Scientist: What surface of the target does this nanobody cover?

Colleague: A patch of loops, with some strand and helix, on Protein yippee-like from flowering plants (Mesangiospermae). Every structure and outcome here is predicted, and no binding has been measured.

Scientist: The target sequence is: MAAELVGPRLYSCHNCRNHVALHDDIISKAFQGRNGRAFLFSHAMNVVVGPKEDRHLLTGLHTVADIYCSDCREVLGWKYERAFEASQKYKEGKFIFEKSKIAKENW

The starting nanobody is: EVQLVESGGGLVQPGGSLTLSCAASGFSVRFYTMAWYRQAPGKKRELVAFIDPLDITNYMDSVKGRFTISRDNAKNSVYLQMNSLRAEDTAVYYCAAELSDGYETSWGQGTLVTVSS

Predicted complex (target, then binder):
Amino acid sequence: MAAELVGPRLYSCHNCRNHVALHDDIISKAFQGRNGRAFLFSHAMNVVVGPKEDRHLLTGLHTVADIYCSDCREVLGWKYERAFEASQKYKEGKFIFEKSKIAKENW
Amino acid sequence: EVQLVESGGGLVQPGGSLTLSCAASGFSVRFYTMAWYRQAPGKKRELVAFIDPLDITNYMDSVKGRFTISRDNAKNSVYLQMNSLRAEDTAVYYCAAELSDGYETSWGQGTLVTVSS
Repeated sequence: MAAELVGPRLYSCHNCRNHVALHDDIISKAFQGRNGRAFLFSHAMNVVVGPKEDRHLLTGLHTVADIYCSDCREVLGWKYERAFEASQKYKEGKFIFEKSKIAKENW
Repeated sequence: EVQLVESGGGLVQPGGSLTLSCAASGFSVRFYTMAWYRQAPGKKRELVAFIDPLDITNYMDSVKGRFTISRDNAKNSVYLQMNSLRAEDTAVYYCAAELSDGYETSWGQGTLVTVSS
């Protein structure tokens, strides 16, 4: 009996289908980017982290870097490199993918 | 089409209380960082409190323990409960929403709070 292969629920780059994140790594779906809703993930795969920039949020100063698909170089979101407000430090080292930049894979 | 409308400001005696309301339209407050700022005459606008989409709150030191920010998703509104008011709390209070992470912030028109004998 061949079992149906049920891999992890993946997100892929919307442009080239490179696998970039796992559904199970979502921390929060309640973020917003320039292109609408964005999801915060604990991990990312197959991305290139760009230059660091300061971003002034209502929740205080953050250092962020855009993340790019490693295959097609599409900008997919950003990484929080540093959060200066203590209440926001849970974001450090975490990845935002904009919903419009990713697509469901395997589900 | 995004709008933030503050209400609830007024004249109150020292030691008194007020509740400010911010009614939002054009977006759902549950998914956004919402904040209250205030600006007194001749001063810079300053952050009073925020509530983020994970319901994490923070307050400026001078209001901590006296003010409470909260969100009512059903009414699409954000509140600032202000207790033990002092003369130095006199300011125009503004509601703000971070519509995109660091790129776009929406502001209300403000509501005046005067704390005076």

Numbering runs sequentially along each chain, without an antibody scheme. Each trial builds on the best design so far. What does D52F do in the binder's CDR2 loop?

Colleague: Asp52 hydrogen-bonds to target Gln88. With phenylalanine there, the modelled interface deteriorates sharply, and the binder cannot be placed reliably. The ring probably fits poorly where a small polar group sat.

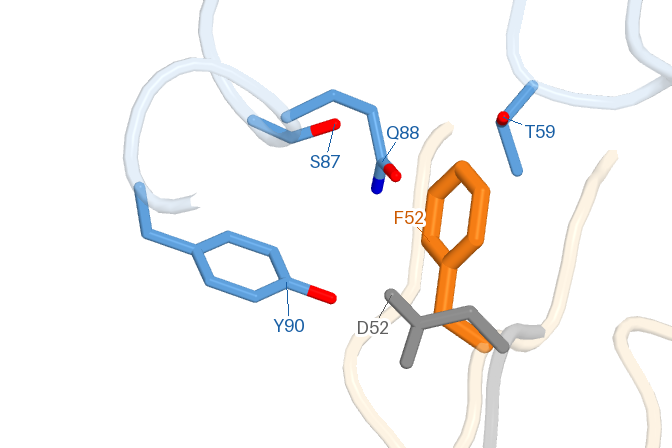
D52F laid onto the earlier pose, with the old side chain gray, the new one orange, and target Thr59, Ser87, Gln88 and Tyr90 blue. Only one of the repeated predictions is pictured each time, with dashes for its possible hydrogen bonds; only those that persist from model to model count as bonds in the text.

Scientist: And S100P, in CDR3?

Colleague: Ser100 rests against target Gly33. The modelled interface deteriorates greatly. Proline reaches target Phe31, Gln32 and Tyr80, but neighboring binder Asp101 loses its backbone hydrogen bond with target Gln32 and its salt bridge to target Arg55. Proline's constrained backbone may bend the loop unfavorably here.

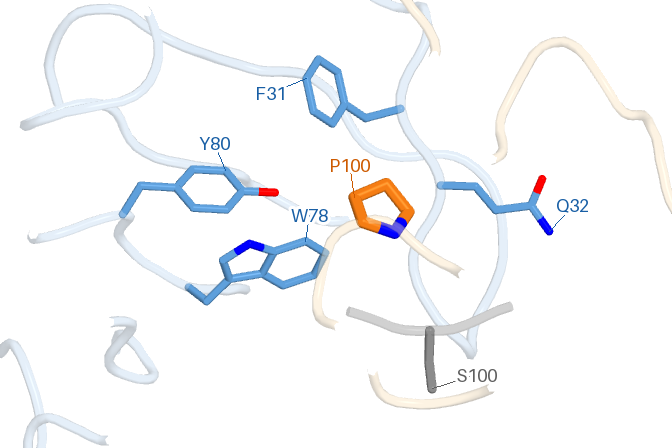
S100P near target Phe31, Gln32, Trp78 and Tyr80, with the old binder laid onto the new pose.

Scientist: What about A35S with D52N?

Colleague: Ala35 in CDR1 grazes target Leu58, and Asp52 bonds to target Gln88. The pair brings a large deterioration in the modelled interface. The binder sits differently, Ser35 has no consistent partner, and Asn52 only brushes target Tyr90. Losing aspartate's charge may matter, though the two changes are not separated.

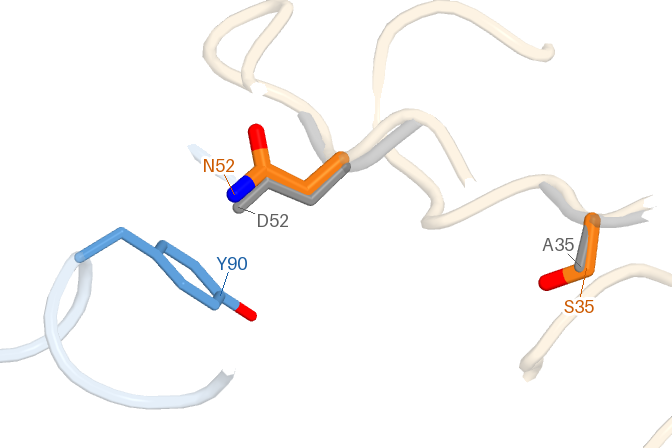
D52N and A35S with target Tyr90, the old binder laid onto the new pose.

Scientist: How do L54V and D101P fare together?

Colleague: Leu54 in CDR2 leans on target Tyr90. Asp101 in CDR3, besides its bonds to target Gln32 and Arg55, touches target Leu57 and Trp78 and hydrogen-bonds to target Tyr80. The modelled interface improves, and both changes are carried forward. Val54 meets target Phe31 as well as Tyr90, binder Pro53 also gains target Phe31, and Pro101 lies against target Gln32 and Leu57. Compact nonpolar packing and a stiffer CDR3 may outweigh the lost polar bonds, but this trial cannot divide the credit.

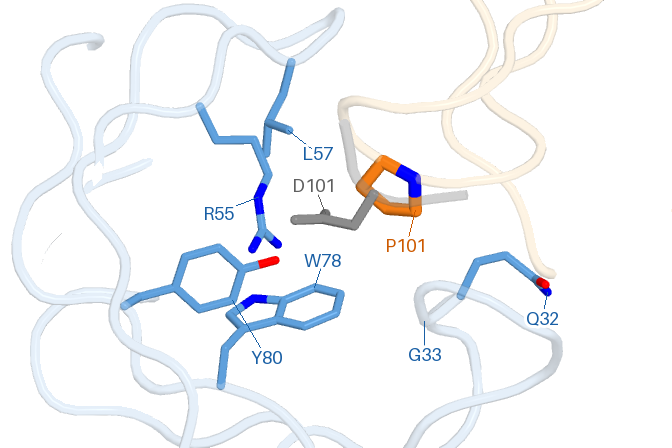
D101P among target Gln32, Arg55, Leu57, Trp78 and Tyr80.

Scientist: What happens with Y32H, in CDR1?

Colleague: Tyr32 lies against target Gln32. Histidine improves the modelled interface and joins the best design so far. It keeps that packing and adds a hydrogen bond to the glutamine, while binder Tyr103 regains a hydrogen bond to target Arg55 that the previous trial removed. The smaller polar ring seems to suit the glutamine better.

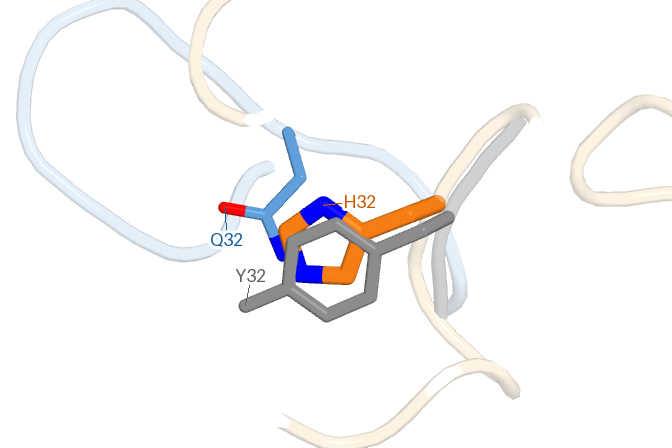
Y32H beside target Gln32.

Scientist: And I56V with T105V?

Colleague: Ile56 in CDR2 contacts target Tyr90, and Thr105 in CDR3 contacts target Leu58. The modelled interface improves, so both changes stay. Val56 now rests on target Ser87, while Val105 remains on the leucine. Swapping threonine's hydroxyl for a methyl plausibly suits that nonpolar partner, although either change could be responsible.

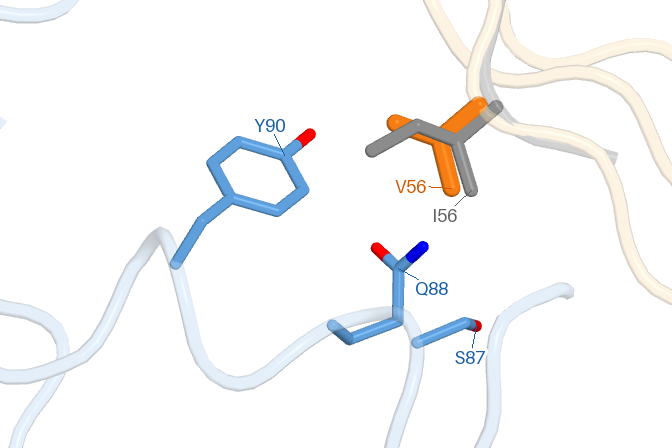
I56V near target Ser87, Gln88 and Tyr90.

Scientist: What does S100A do?

Colleague: By now Ser100 hydrogen-bonds to the backbone of target Gly33 and Arg34. The modelled interface is essentially unchanged, and serine is retained. Alanine scarcely reaches either residue, so those bonds appear dispensable. Given the proline result, a small residue with an unconstrained backbone may be enough.

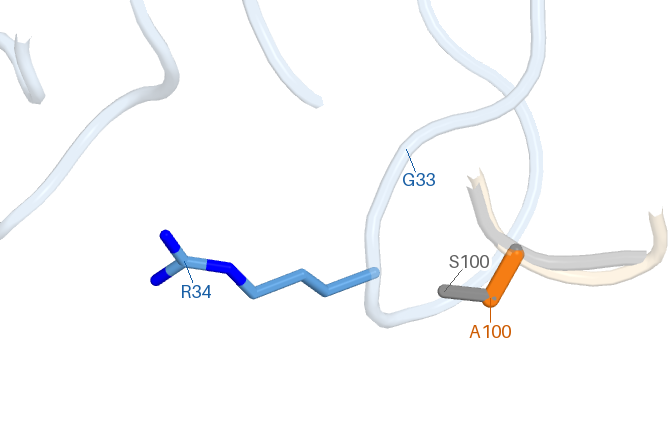
S100A beside target Gly33 and Arg34.

Scientist: What about P53D with L99G?

Colleague: Pro53 in CDR2 sits against target Ala30 and Phe31, while Leu99 in CDR3 just skims target Gln32. The modelled interface deteriorates severely, leaving no dependable binding arrangement. A charge against nonpolar residues could be costly, and glycine could loosen CDR3, but the effects are entangled.

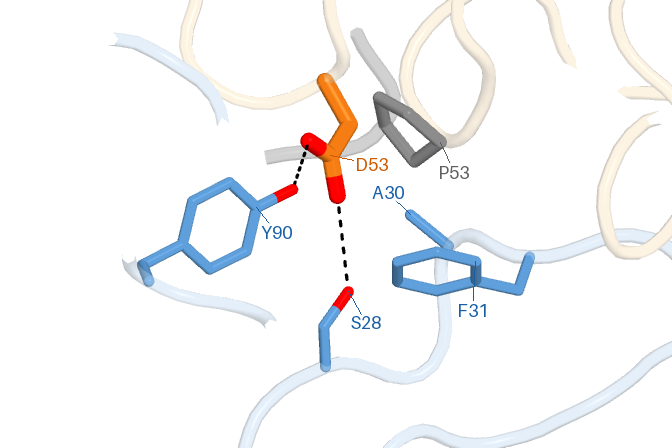
P53D near target Ser28, Ala30, Phe31 and Tyr90.

Scientist: And P53N alone, replacing that proline on target Ala30 and Phe31?

Colleague: Again the modelled interface deteriorates greatly. Asparagine keeps both contacts and even hydrogen-bonds to the backbone of target Ala30. However, binder Phe31, Phe50 and Asp52 lose interactions with target Gln32, Gln88 and Tyr90, respectively. Proline probably holds CDR2 in a shape that positions other contacts.

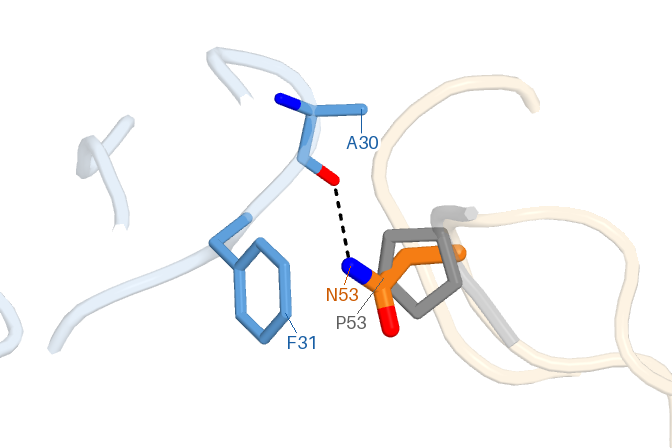
P53N beside target Ala30 and Phe31.

Scientist: What if P101D restores the original aspartate?

Colleague: Pro101 currently touches target Gln32, Leu57 and Trp78. Reverting it causes a steep deterioration in the modelled interface. The salt bridge to target Arg55 and the hydrogen bonds to target Gln32 and Tyr80 return, yet binder Val54 leaves target Phe31, and binder Phe31 loses its backbone bond to target Gln32. This isolates Pro101 as valuable, perhaps because its rigidity helps the other loops sit well.

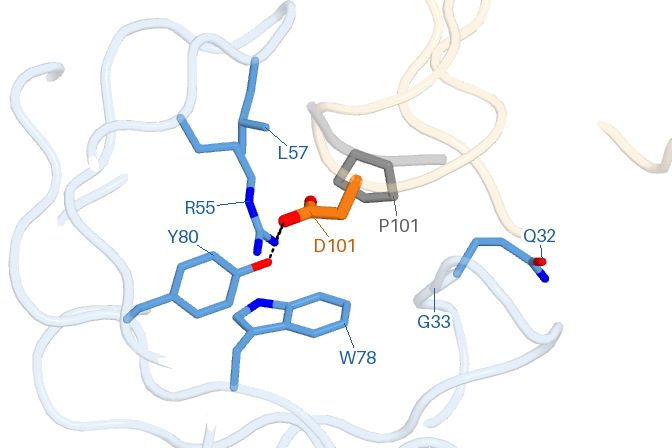
P101D among target Gln32, Arg55, Leu57, Trp78 and Tyr80.

Scientist: How about T33N with N58H?

Colleague: Thr33 in CDR1 touches target Leu58 and Thr59, and Asn58 in CDR2 hydrogen-bonds to target Glu85. The modelled interface deteriorates, though less than in the previous trial. Both replacements keep their partners, and packing on the glutamate increases, but binder Pro101 loses target Leu57 and binder Phe31 loses its backbone bond. Either larger side chain might nudge the binder out of place.

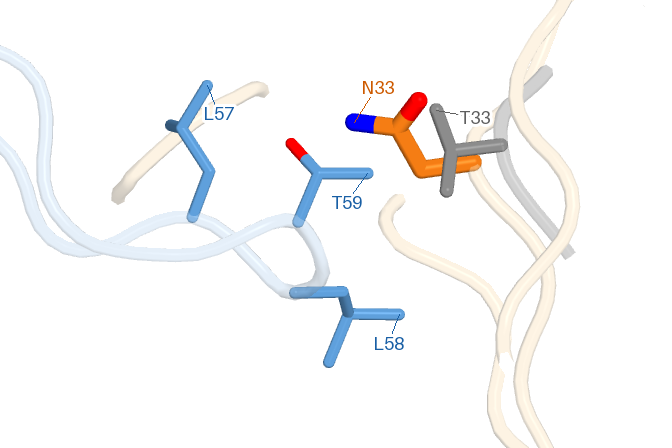
T33N near target Leu57, Leu58 and Thr59.

Scientist: What comes of R30L with V56T?

Colleague: Arg30 in CDR1 makes only glancing contact with target Ala30, and Val56 rests on target Ser87. There is a large deterioration in the modelled interface. The new residues make the same contacts as the old, so the contacts do not explain it.

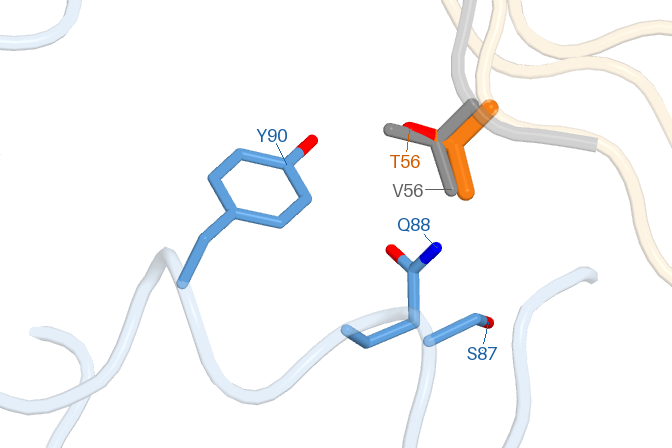
V56T near target Ser87, Gln88 and Tyr90.

Scientist: And F31W with Y103Q?

Colleague: Binder Phe31 in CDR1 lies against target Ala30 and Arg37, its backbone bonded to target Gln32. Tyr103 in CDR3 lies along target Arg34 and Arg55, hydrogen-bonding to the latter. The modelled interface deteriorates sharply. Tryptophan adds target Lys29 but loses the backbone bond, and Gln103 finds no lasting contact. Aromatic rings pack well against arginine, so removing tyrosine is a plausible cost, though tryptophan's bulk may contribute.

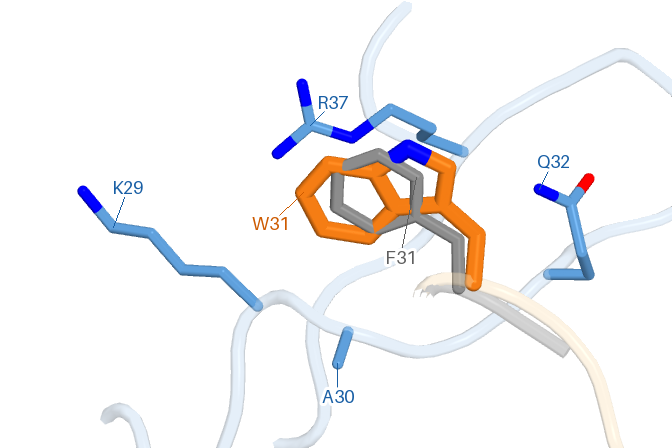
F31W among target Lys29, Ala30, Gln32 and Arg37.

Scientist: What does V54D do?

Colleague: Val54 nestles against target Phe31 and Tyr90. With aspartate, the modelled interface deteriorates greatly. It hydrogen-bonds to target Ser28 and Tyr90, but neither it nor binder Pro53 now packs against target Phe31. The new bonds probably cannot repay the lost packing and the cost of taking a charge out of water.

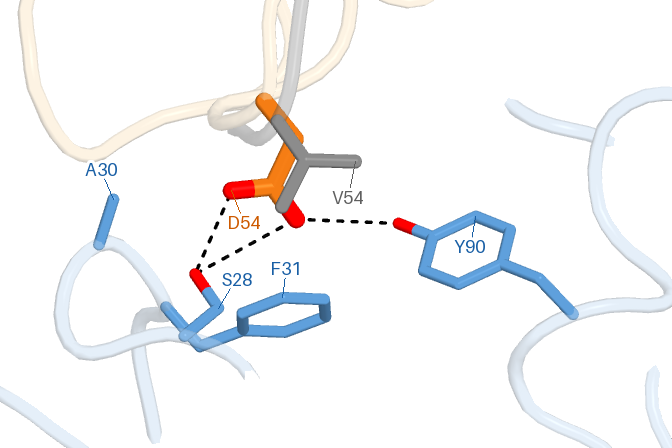
V54D near target Ser28, Ala30, Phe31 and Tyr90.

Scientist: How does P53N fare alongside Y103R?

Colleague: Pro53 covers target Ala30 and Phe31, and Tyr103 covers target Arg34 and Arg55. A large deterioration of the modelled interface follows. Asn53 makes the same contacts as before, while Arg103 puts a positive charge close to target Arg34. Repulsion is plausible, but P53N is already very damaging alone, so the arginine's share is unknown.

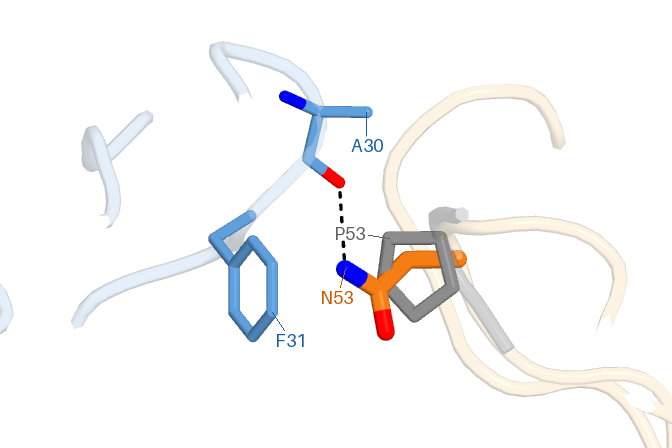
P53N with target Ala30 and Phe31.

Scientist: What about returning to the starting residues with H32Y and V105T?

Colleague: His32 touches target Gln32, by now without its hydrogen bond, and Val105 touches target Leu58. The modelled interface deteriorates. Both contacts persist, though binder Thr33 loses target Thr59. That suggests a subtle difference in fit and agrees with the earlier gains, without showing which reversal matters more.

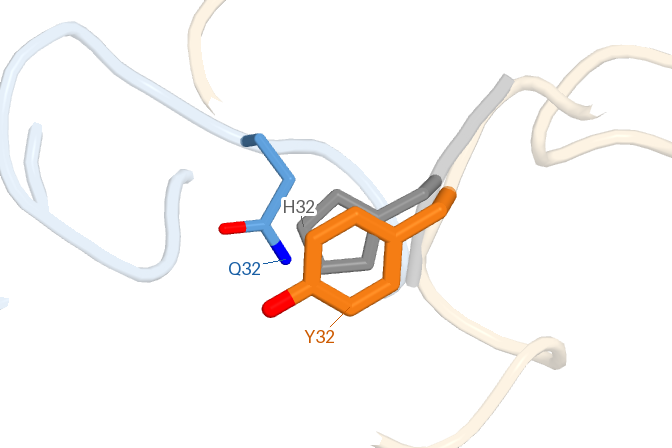
H32Y beside target Gln32.

Scientist: And P101D with V105T?

Colleague: Pro101 sits on target Gln32, Leu57 and Trp78, and Val105 on target Leu58. Here the modelled interface deteriorates steeply. Thr105 keeps its partner and Asp101 recovers the salt bridge to target Arg55, but binder Phe31 again loses its backbone bond. Removing the proline could account for the result by itself.

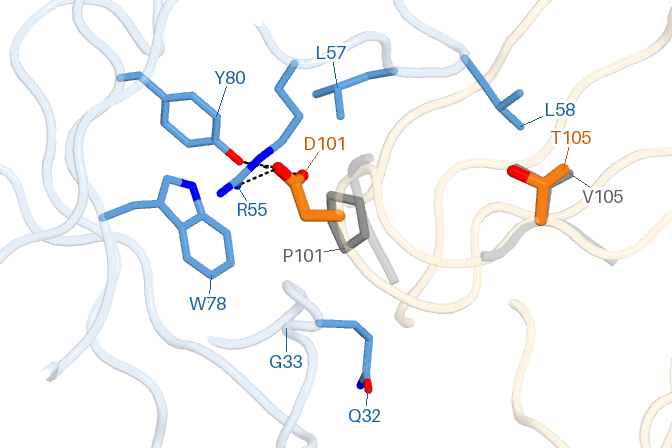
P101D and V105T with target Gln32, Arg55, Leu57, Leu58, Trp78 and Tyr80.

Scientist: What happens with E98N and Y103A, both in CDR3?

Colleague: Glu98 presses against target Leu58 and hydrogen-bonds to its backbone, while Tyr103 spans target Arg34 and Arg55. The modelled interface deteriorates severely, and the binder's position becomes uncertain. The loop may have lost its anchoring, though neither change is tested alone.

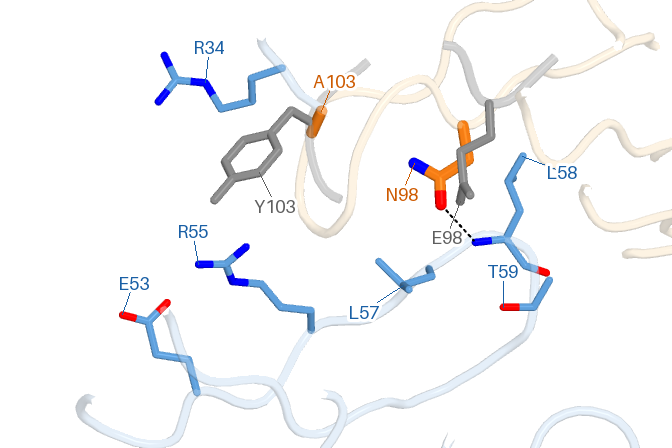
E98N and Y103A near target Arg34, Arg55, Leu57 and Leu58.

Scientist: And R30S?

Colleague: Arg30 hardly reaches target Ala30. The modelled interface holds about level, and the change is not kept. Serine's contact is just as marginal, suggesting that the arginine contributes little.

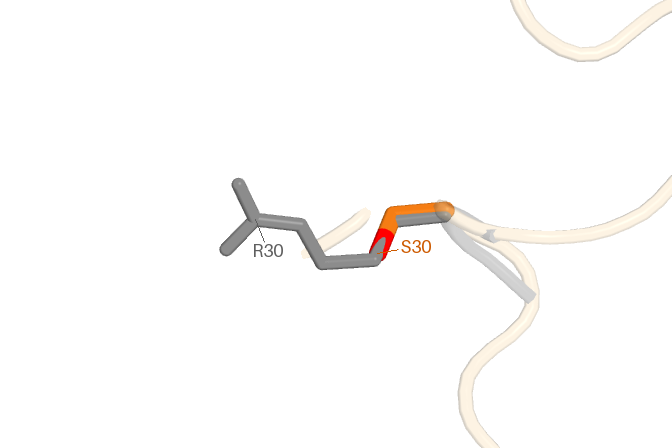
R30S, with no target residue close enough to be drawn.

Scientist: Which design is best overall?

Colleague: The one carrying Y32H, L54V, I56V, D101P and T105V. Its interface is confidently predicted and greatly improved over the start. Its sequence is: EVQLVESGGGLVQPGGSLTLSCAASGFSVRFHTMAWYRQAPGKKRELVAFIDPVDVTNYMDSVKGRFTISRDNAKNSVYLQMNSLRAEDTAVYYCAAELSPGYEVSWGQGTLVTVSS

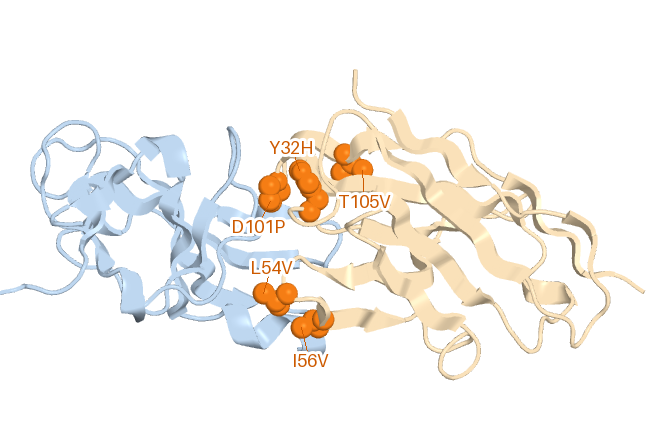
The whole final complex, target pale blue and binder pale orange, with side chains that differ from the start as orange spheres.

Scientist: So what does this target want from a binder?

Colleague: The predictions favor compact nonpolar residues on its hydrophobic patches: binder Pro53 and Val54 over target Ala30, Phe31 and Tyr90, and binder Pro101 by target Leu57 and Trp78. Single changes support each of these, as well as binder His32 beside target Gln32 and the small, charged binder Asp52 bonding to target Gln88 and Tyr90.

With support only from paired changes, they also favor an aromatic Tyr103 on the target's arginines, Glu98 and Val105 at target Leu58, Val56 at target Ser87, and binder Phe31 with its backbone bonded to target Gln32. Binder position 30 tolerates serine, and position 100 tolerates alanine.

In the binder, they disfavor a bulky ring at 52, polar replacements such as asparagine at 53 or aspartate at 54 and 101, and proline at 100. An added hydrogen bond or salt bridge is repeatedly predicted to be a poor trade when packing and contacts elsewhere are lost with it.